Mutating a minibinder against an AgmX/PglI C-terminal domain-containing protein

The target is an AgmX/PglI C-terminal domain-containing protein from Nannocystis.

Target sequence: MLLTTIVTATTPARAGDGSLEKDEIRKVVKTHIQEIRSCYNEGLSRKPTMAGKLTVDFEIAAGGEVSSSQIQQGSTLADPKVEGCVAAAVQSWKFPAPTGGSVHVSYPFEFAPG

Starting minibinder sequence: QIPEKIKKKAKKFLKRVKKEFKKKKKEGEEIEFDEPELYLFPDEENGKRYQYIYALLIIKKPKKQ

Backbone model:
């Protein structure tokens, strides 16, 4: 409902039809991986045995910005503060502009103390 | 170098994720996998020797309309 009202002011983006090379996505994630580590370290300071998987679902808009970022249901890390930290970090990332529209990415992370 | 124990954990994680996404692919989702990347961080702030983050890139494309 809200999205359709905003889009009428500009040329509509092609949702989900975009293409971006996997290597380009991986490079951006790799560049920012310390942000994800920082989120997990905050969790470790509260629970030193914290471990599990979380999956971030995010959309790369046609301009390369992240238009949505959220944690996929079923994550086993089970710590809302770390989950929010990771989703917010990904929300701030910038990617190369996809061709032909936006790209949806599902990116699982598994965390384990050594 | 990455300890062998850690490499084995990464392989197990990769197998589990691949199984889950193969199921989704049979259900009509287009899913592309990439090689998992292993990130090992010495935990100097907490005194632990290793922290690991296993990441696997998965790109979902919308189903054809």
């Amino acid at each position: 409902m809200l999205l359709t009202t905003i889009v009428t002011a500009t040329t509509p983006a092609r949702a989900g039809d975009g293409s971006l090379e996997k290597d380009e996505i991986r490079k951006v994630v790799k560049t920012h991986i310390q942000e994800i580590r920082s989120c997990y370290n905050e969790g470790l300071s509260r629970k030193p045995t914290m471990a599990g998987k979380l999956t971030v679902d995010f959309e790369i808009a046609a301009g390369g910005e992240v238009s949505s970022s959220q944690i996929q249901q079923g994550s086993t890390l089970a710590d809302p503060k770390v989950e929010g930290c990771v989703a917010a970090a990904v929300q701030s990332w910038k990617f190369p502009a996809p061709t032909g529209g936006s790209v949806h990415v599902s990116y699982p992370f598994e965390f384990a103390p050594g | 170098q990455i300890p062998e124990k850690i490499k084995k954990k990464a392989k197990k994680f990769l197998k589990r994720v691949k199984k889950e996404f193969k199921k989704k692919k049979k259900e009509g989702e287009e899913i592309e996998f990439d090689e998992p990347e292993l990130y090992l961080f010495p935990d100097e702030e907490n005194g632990k020797r290793y922290q690991y983050i296993y990441a696997l890139l998965i790109i979902k494309k919308p189903k054809k309309q």

All structures and binding outcomes here are computed predictions, with no laboratory measurements behind them.

The first candidate changes K to R at position 60, in the binder's fourth strand, and is predicted to boost binding. Both residues lie against target H104 and form a backbone hydrogen bond with it. Arginine adds a hydrogen bond to target S106, and binder E37 gains one to target Y107, either of which may contribute. This becomes the parent sequence, the basis for further mutation and comparison.

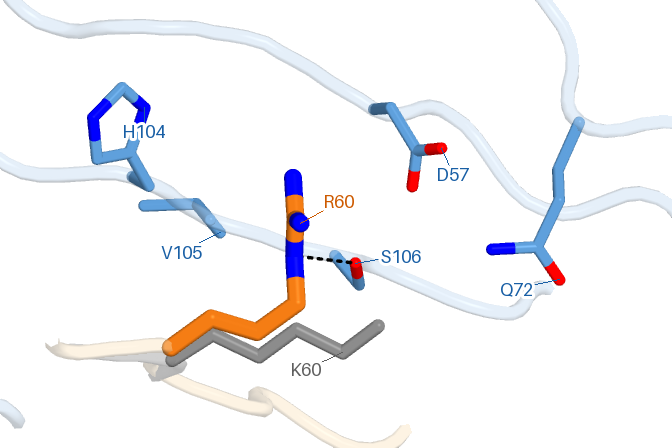
K to R at position 60 near target H104 and S106, with the old side chain gray, the new one orange and target residues blue. Here and below, any dashes link polar atoms that lie close in one sampled model; the text goes by what most predictions agree on, which may be fewer bonds.

Changing F to M at position 21, in the binder's helix, is predicted to diminish binding sharply. The phenylalanine rests against target S106, whereas the methionine variant cannot be placed reliably on the target. The rigid ring may help support the helix, but that is an inference. F21 stays.

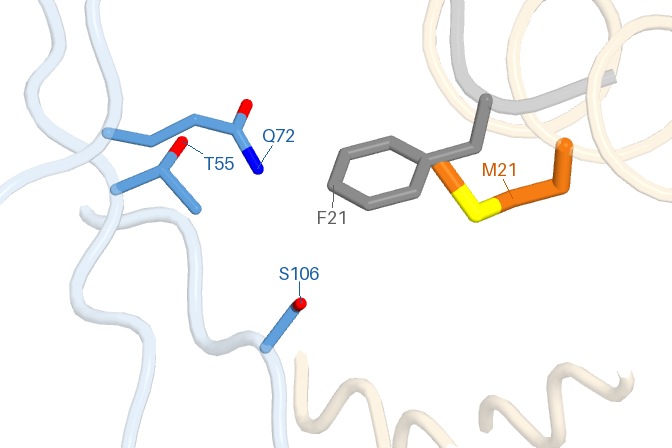
F to M at position 21, overlaid on the earlier design's pose, near target T55, Q72 and S106.

With I to Y at position 53, in the third strand, the binder is predicted to bind much worse. Isoleucine nestles among target I33, R37, F109 and F111. Tyrosine reaches target Y40 but gives up I33 and F109, suggesting that this largely hydrophobic patch suits a compact, branched side chain. The mutation is dropped.

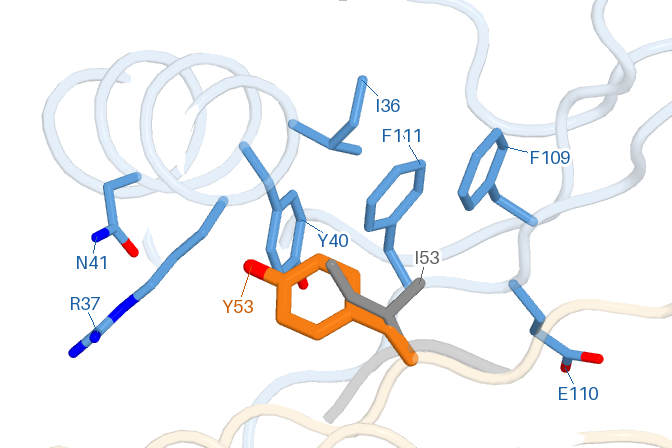
I to Y at position 53, with target R37, Y40, F109 and F111.

Replacing E with D at position 32, in the first strand, leaves predicted binding about the same. Both acids form a salt bridge with target K22, so the shorter one seems to do the same job. The parent sequence keeps E32.

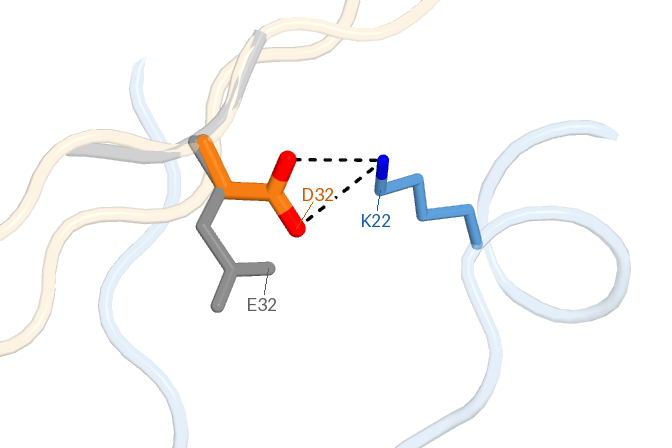
E to D at position 32, beside target K22.

The mutation D to G at position 34, in a binder loop, is expected to help. Aspartate contacts target K22 and forms a salt bridge with target R26, while glycine only grazes them. These lost contacts do not explain the gain, though glycine may let the loop bend more comfortably. G34 joins the parent sequence.

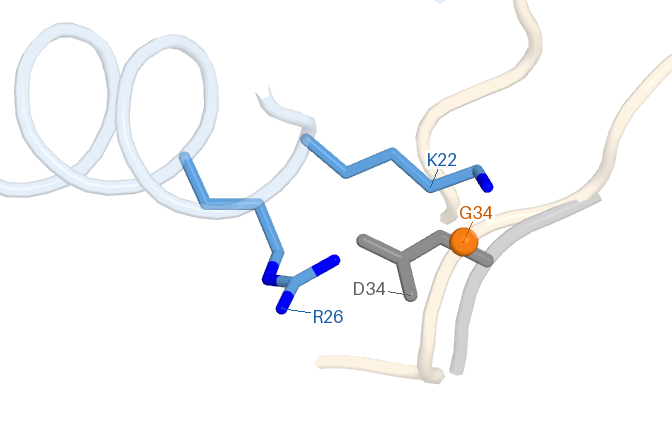
D to G at position 34, near target K22 and R26.

Next, Y to F at position 54, in the third strand, is predicted to boost binding. Either ring leans on target E110 while the backbone hydrogen bonds to that residue, so the hydroxyl appears dispensable. Contacts elsewhere shift both ways, leaving the cause uncertain. F54 is carried forward.

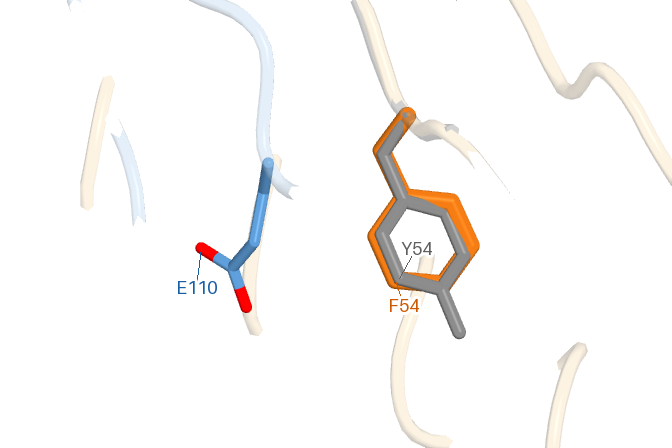
Y to F at position 54, beside target E110.

A candidate combining A to M at position 55, L to W at 56, I to Y at 58 and P to F at 62 is predicted to bind far worse. The original residues line the third and fourth strands, meeting target S106 through F109 and G16. The variant has no dependable modelled placement. Crowding by larger side chains is plausible, but no single mutation can be blamed, and all are discarded.

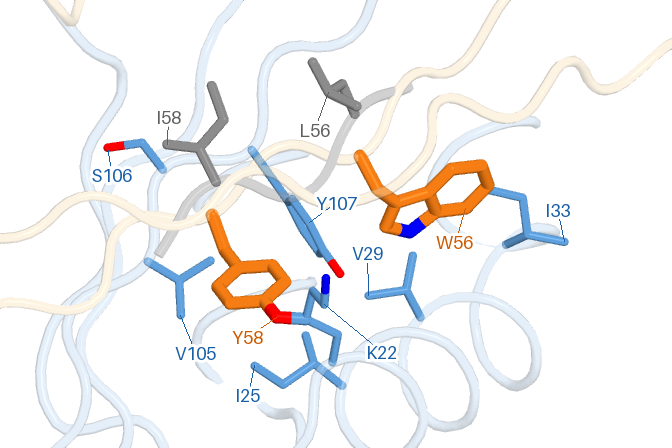
I to Y at position 58 and L to W at 56, with target residues including V105, S106 and Y107.

Shortening Q to N at position 51, in the third strand, makes little difference to predicted binding. Glutamine hydrogen bonds to target R37 and N41 and touches Y40; asparagine merely brushes the area. Binder F41, P42 and Y52 gain contacts, perhaps offsetting this and other losses. The parent sequence is unchanged.

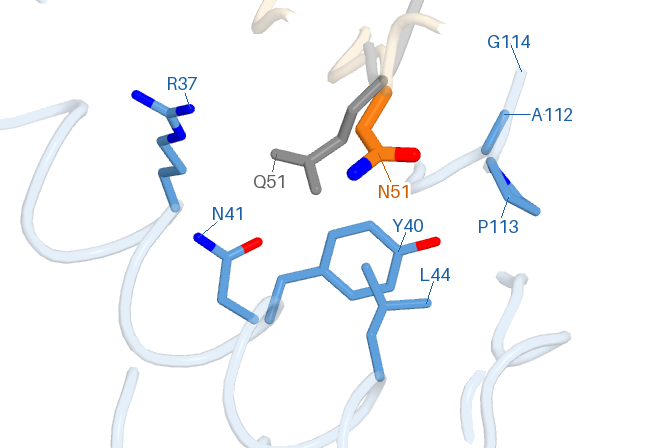
Q to N at position 51, with target R37, Y40, N41 and P113.

Together, K to R at position 9, K to E at 23, E to K at 45 and Q to N at 51 are expected to help. In the helix, R9 makes a salt bridge with target E110 and touches A112, where lysine had no lasting contact, although binder R16 loses its own bridge to E110. N51 trades glutamine's contacts for target P113 and a hydrogen bond to the G114 backbone. Helix position 23 and loop position 45 have no stable target contact before or after. Since N51 alone was neutral, the gain seems to need at least one other mutation, but none is isolated. All four enter the parent sequence.

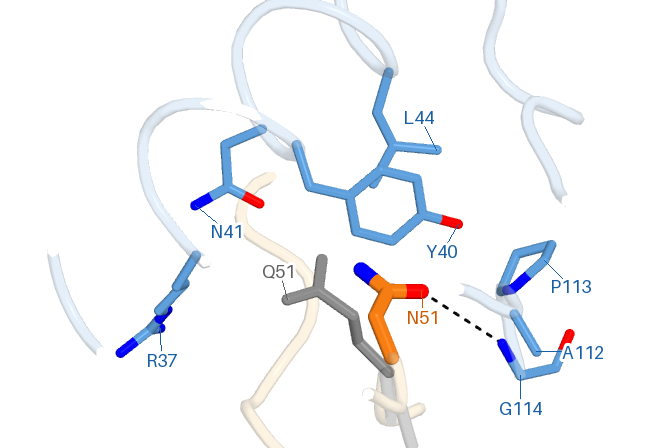
Q to N at position 51, with target N41, P113 and G114.

Switching F to N at position 54 is expected to hurt. The backbone hydrogen bond to target E110 survives, but another hydrogen bond replaces the ring's packing against that residue. With phenylalanine also preferred to tyrosine, this suggests that nonpolar surface matters more here than a polar group. F54 is retained.

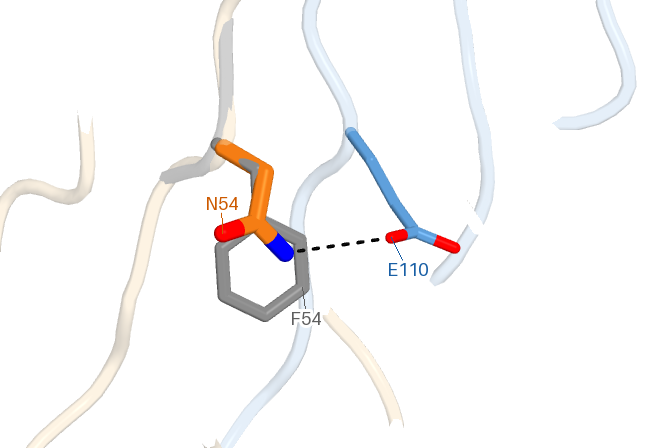
F to N at position 54, beside target E110.

Trimming V to A at position 17, in the helix, has no clear effect on predicted binding. Valine touches target K53 and P108, while alanine only skims P108. Binder F21 gains contact with that proline and may compensate. V17 remains.

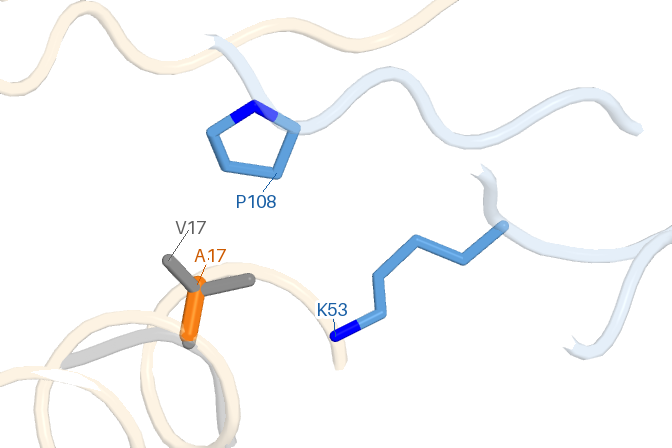
V to A at position 17, near target K53 and P108.

The combination of E to W at position 35, E to A at 37, Y to L at 50 and R to G at 60 is predicted to diminish binding greatly. Loop position 35 still touches target R26, and positions 50 and 60 keep their backbone hydrogen bonds. However, A37 in the second strand loses target R26 and Y107, and G60 loses the side-chain contacts with target H104 and S106. These losses may matter, but their effects cannot be separated. The candidate is set aside.

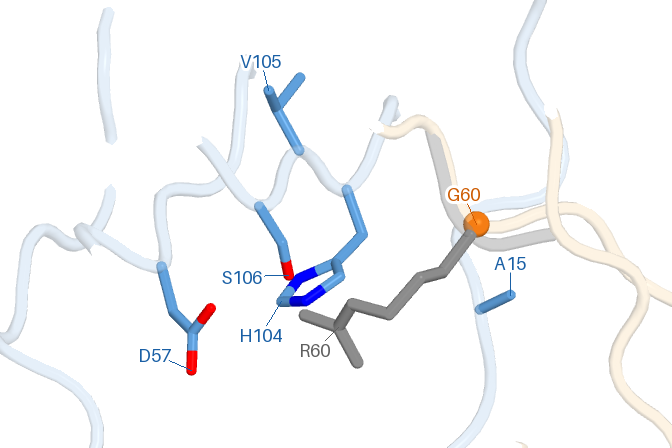
R to G at position 60, with target H104, V105 and S106.

With R to T at position 60, predicted binding is essentially unchanged. Threonine keeps only the backbone hydrogen bond to target H104, so arginine's bond to target S106 is not essential. A new salt bridge from binder E37 to target R26 might compensate. The parent sequence keeps R60.

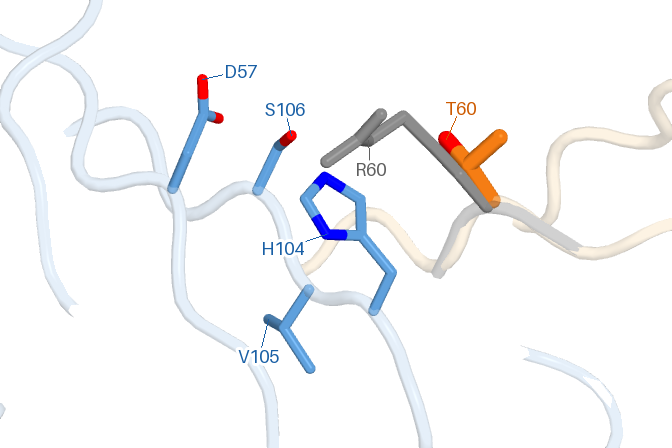
R to T at position 60, with target H104, V105 and S106.

A candidate carrying E to I at position 32, E to Q at 35, L to R at 56 and K to L at 61 is predicted to bind worse. Position 32 remains marginal to target K22, Q35 loosens contact with target R26, R56 keeps the backbone bond to target P108, and L61 loses a faint contact with target G16. Removing two acids near basic target residues may weaken attraction, though no mutation is tested alone. None is kept.

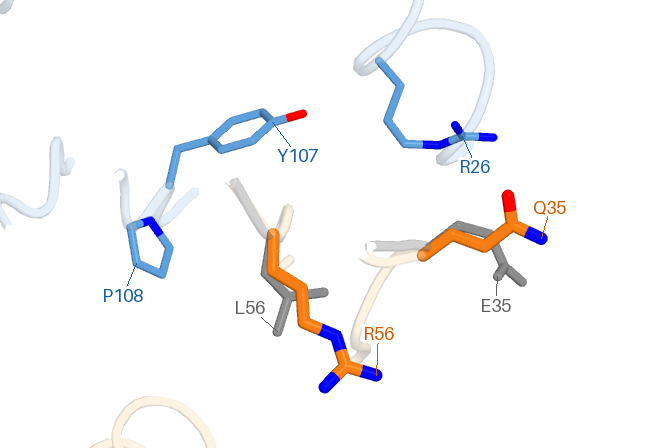
L to R at position 56 and E to Q at 35, with target R26, Y107 and P108.

Mutating E to Y at position 44, Y to W at 50, L to D at 57 and I to H at 59 is expected to hurt badly. Y44 loses the loop's hydrogen bond to target N41, while W50 preserves the backbone bond to target G114. L57 and I59 both cover target K22 and I25, but D57 retains only target Y107, and H59 shifts to target V103. Polar replacements in this hydrophobic cluster are a likely, though unisolated, cause. The parent sequence stands.

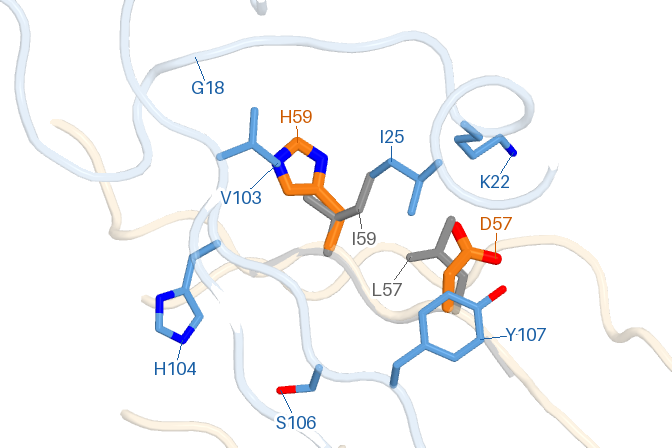
L to D at position 57 and I to H at 59, with target K22, I25, V103 and Y107.

Changing F to R at position 41, in the second strand, is predicted to diminish binding. The ring lies across target I33, Q34 and R37. Arginine forfeits that packing and brings a positive charge near target R37, probably causing repulsion. F41 is kept.

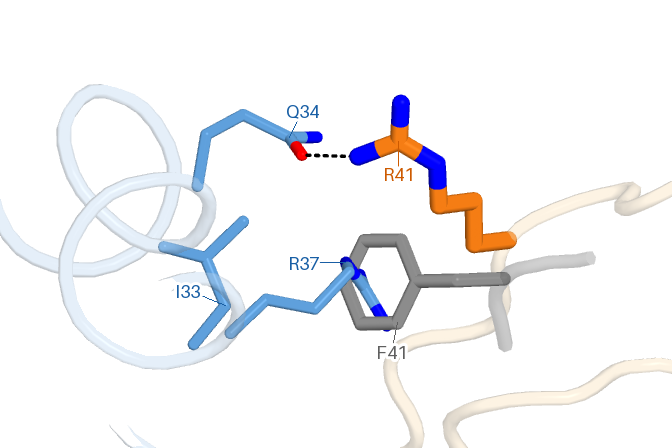
F to R at position 41, with target I33, Q34 and R37.

The best design overall carries K to R at positions 9 and 60, K to E at 23, D to G at 34, E to K at 45, Q to N at 51 and Y to F at 54. It is predicted to bind far better than the starting design, with a confidently modelled interface.

Final sequence: QIPEKIKKRAKKFLKRVKKEFKEKKKEGEEIEFGEPELYLFPDEKNGKRYNYIFALLIIRKPKKQ

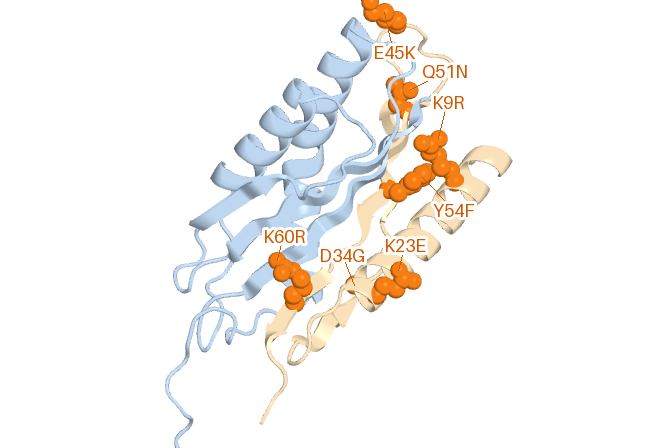
The final complex, with the target pale blue, the binder pale orange and side chains that differ from the start as orange spheres.

Against this target, the predictions favor strand pairing, with binder positions 50, 52, 54, 56, 58 and 60 making backbone hydrogen bonds along target H104 through G114. They favor compact hydrophobic side chains beside this ladder: I53 against target F109 and F111 and, on evidence from combined mutations only, A55, L57 and I59 against target F109, Y107 and I25. Phenylalanine is the preferred residue among those tried at binder positions 21, 41 and 54.

Around this core, the best model places acidic binder residues 35 and 37 near target R26, and binder R9 against target E110. Glycine suits position 34, arginine or threonine serves at 60, and positions 17, 32 and 51 tolerate a shorter side chain. The predictions argue against a bulky ring at 53, positive charge beside target R37, and enlarging several strand residues at once or making the hydrophobic cluster polar.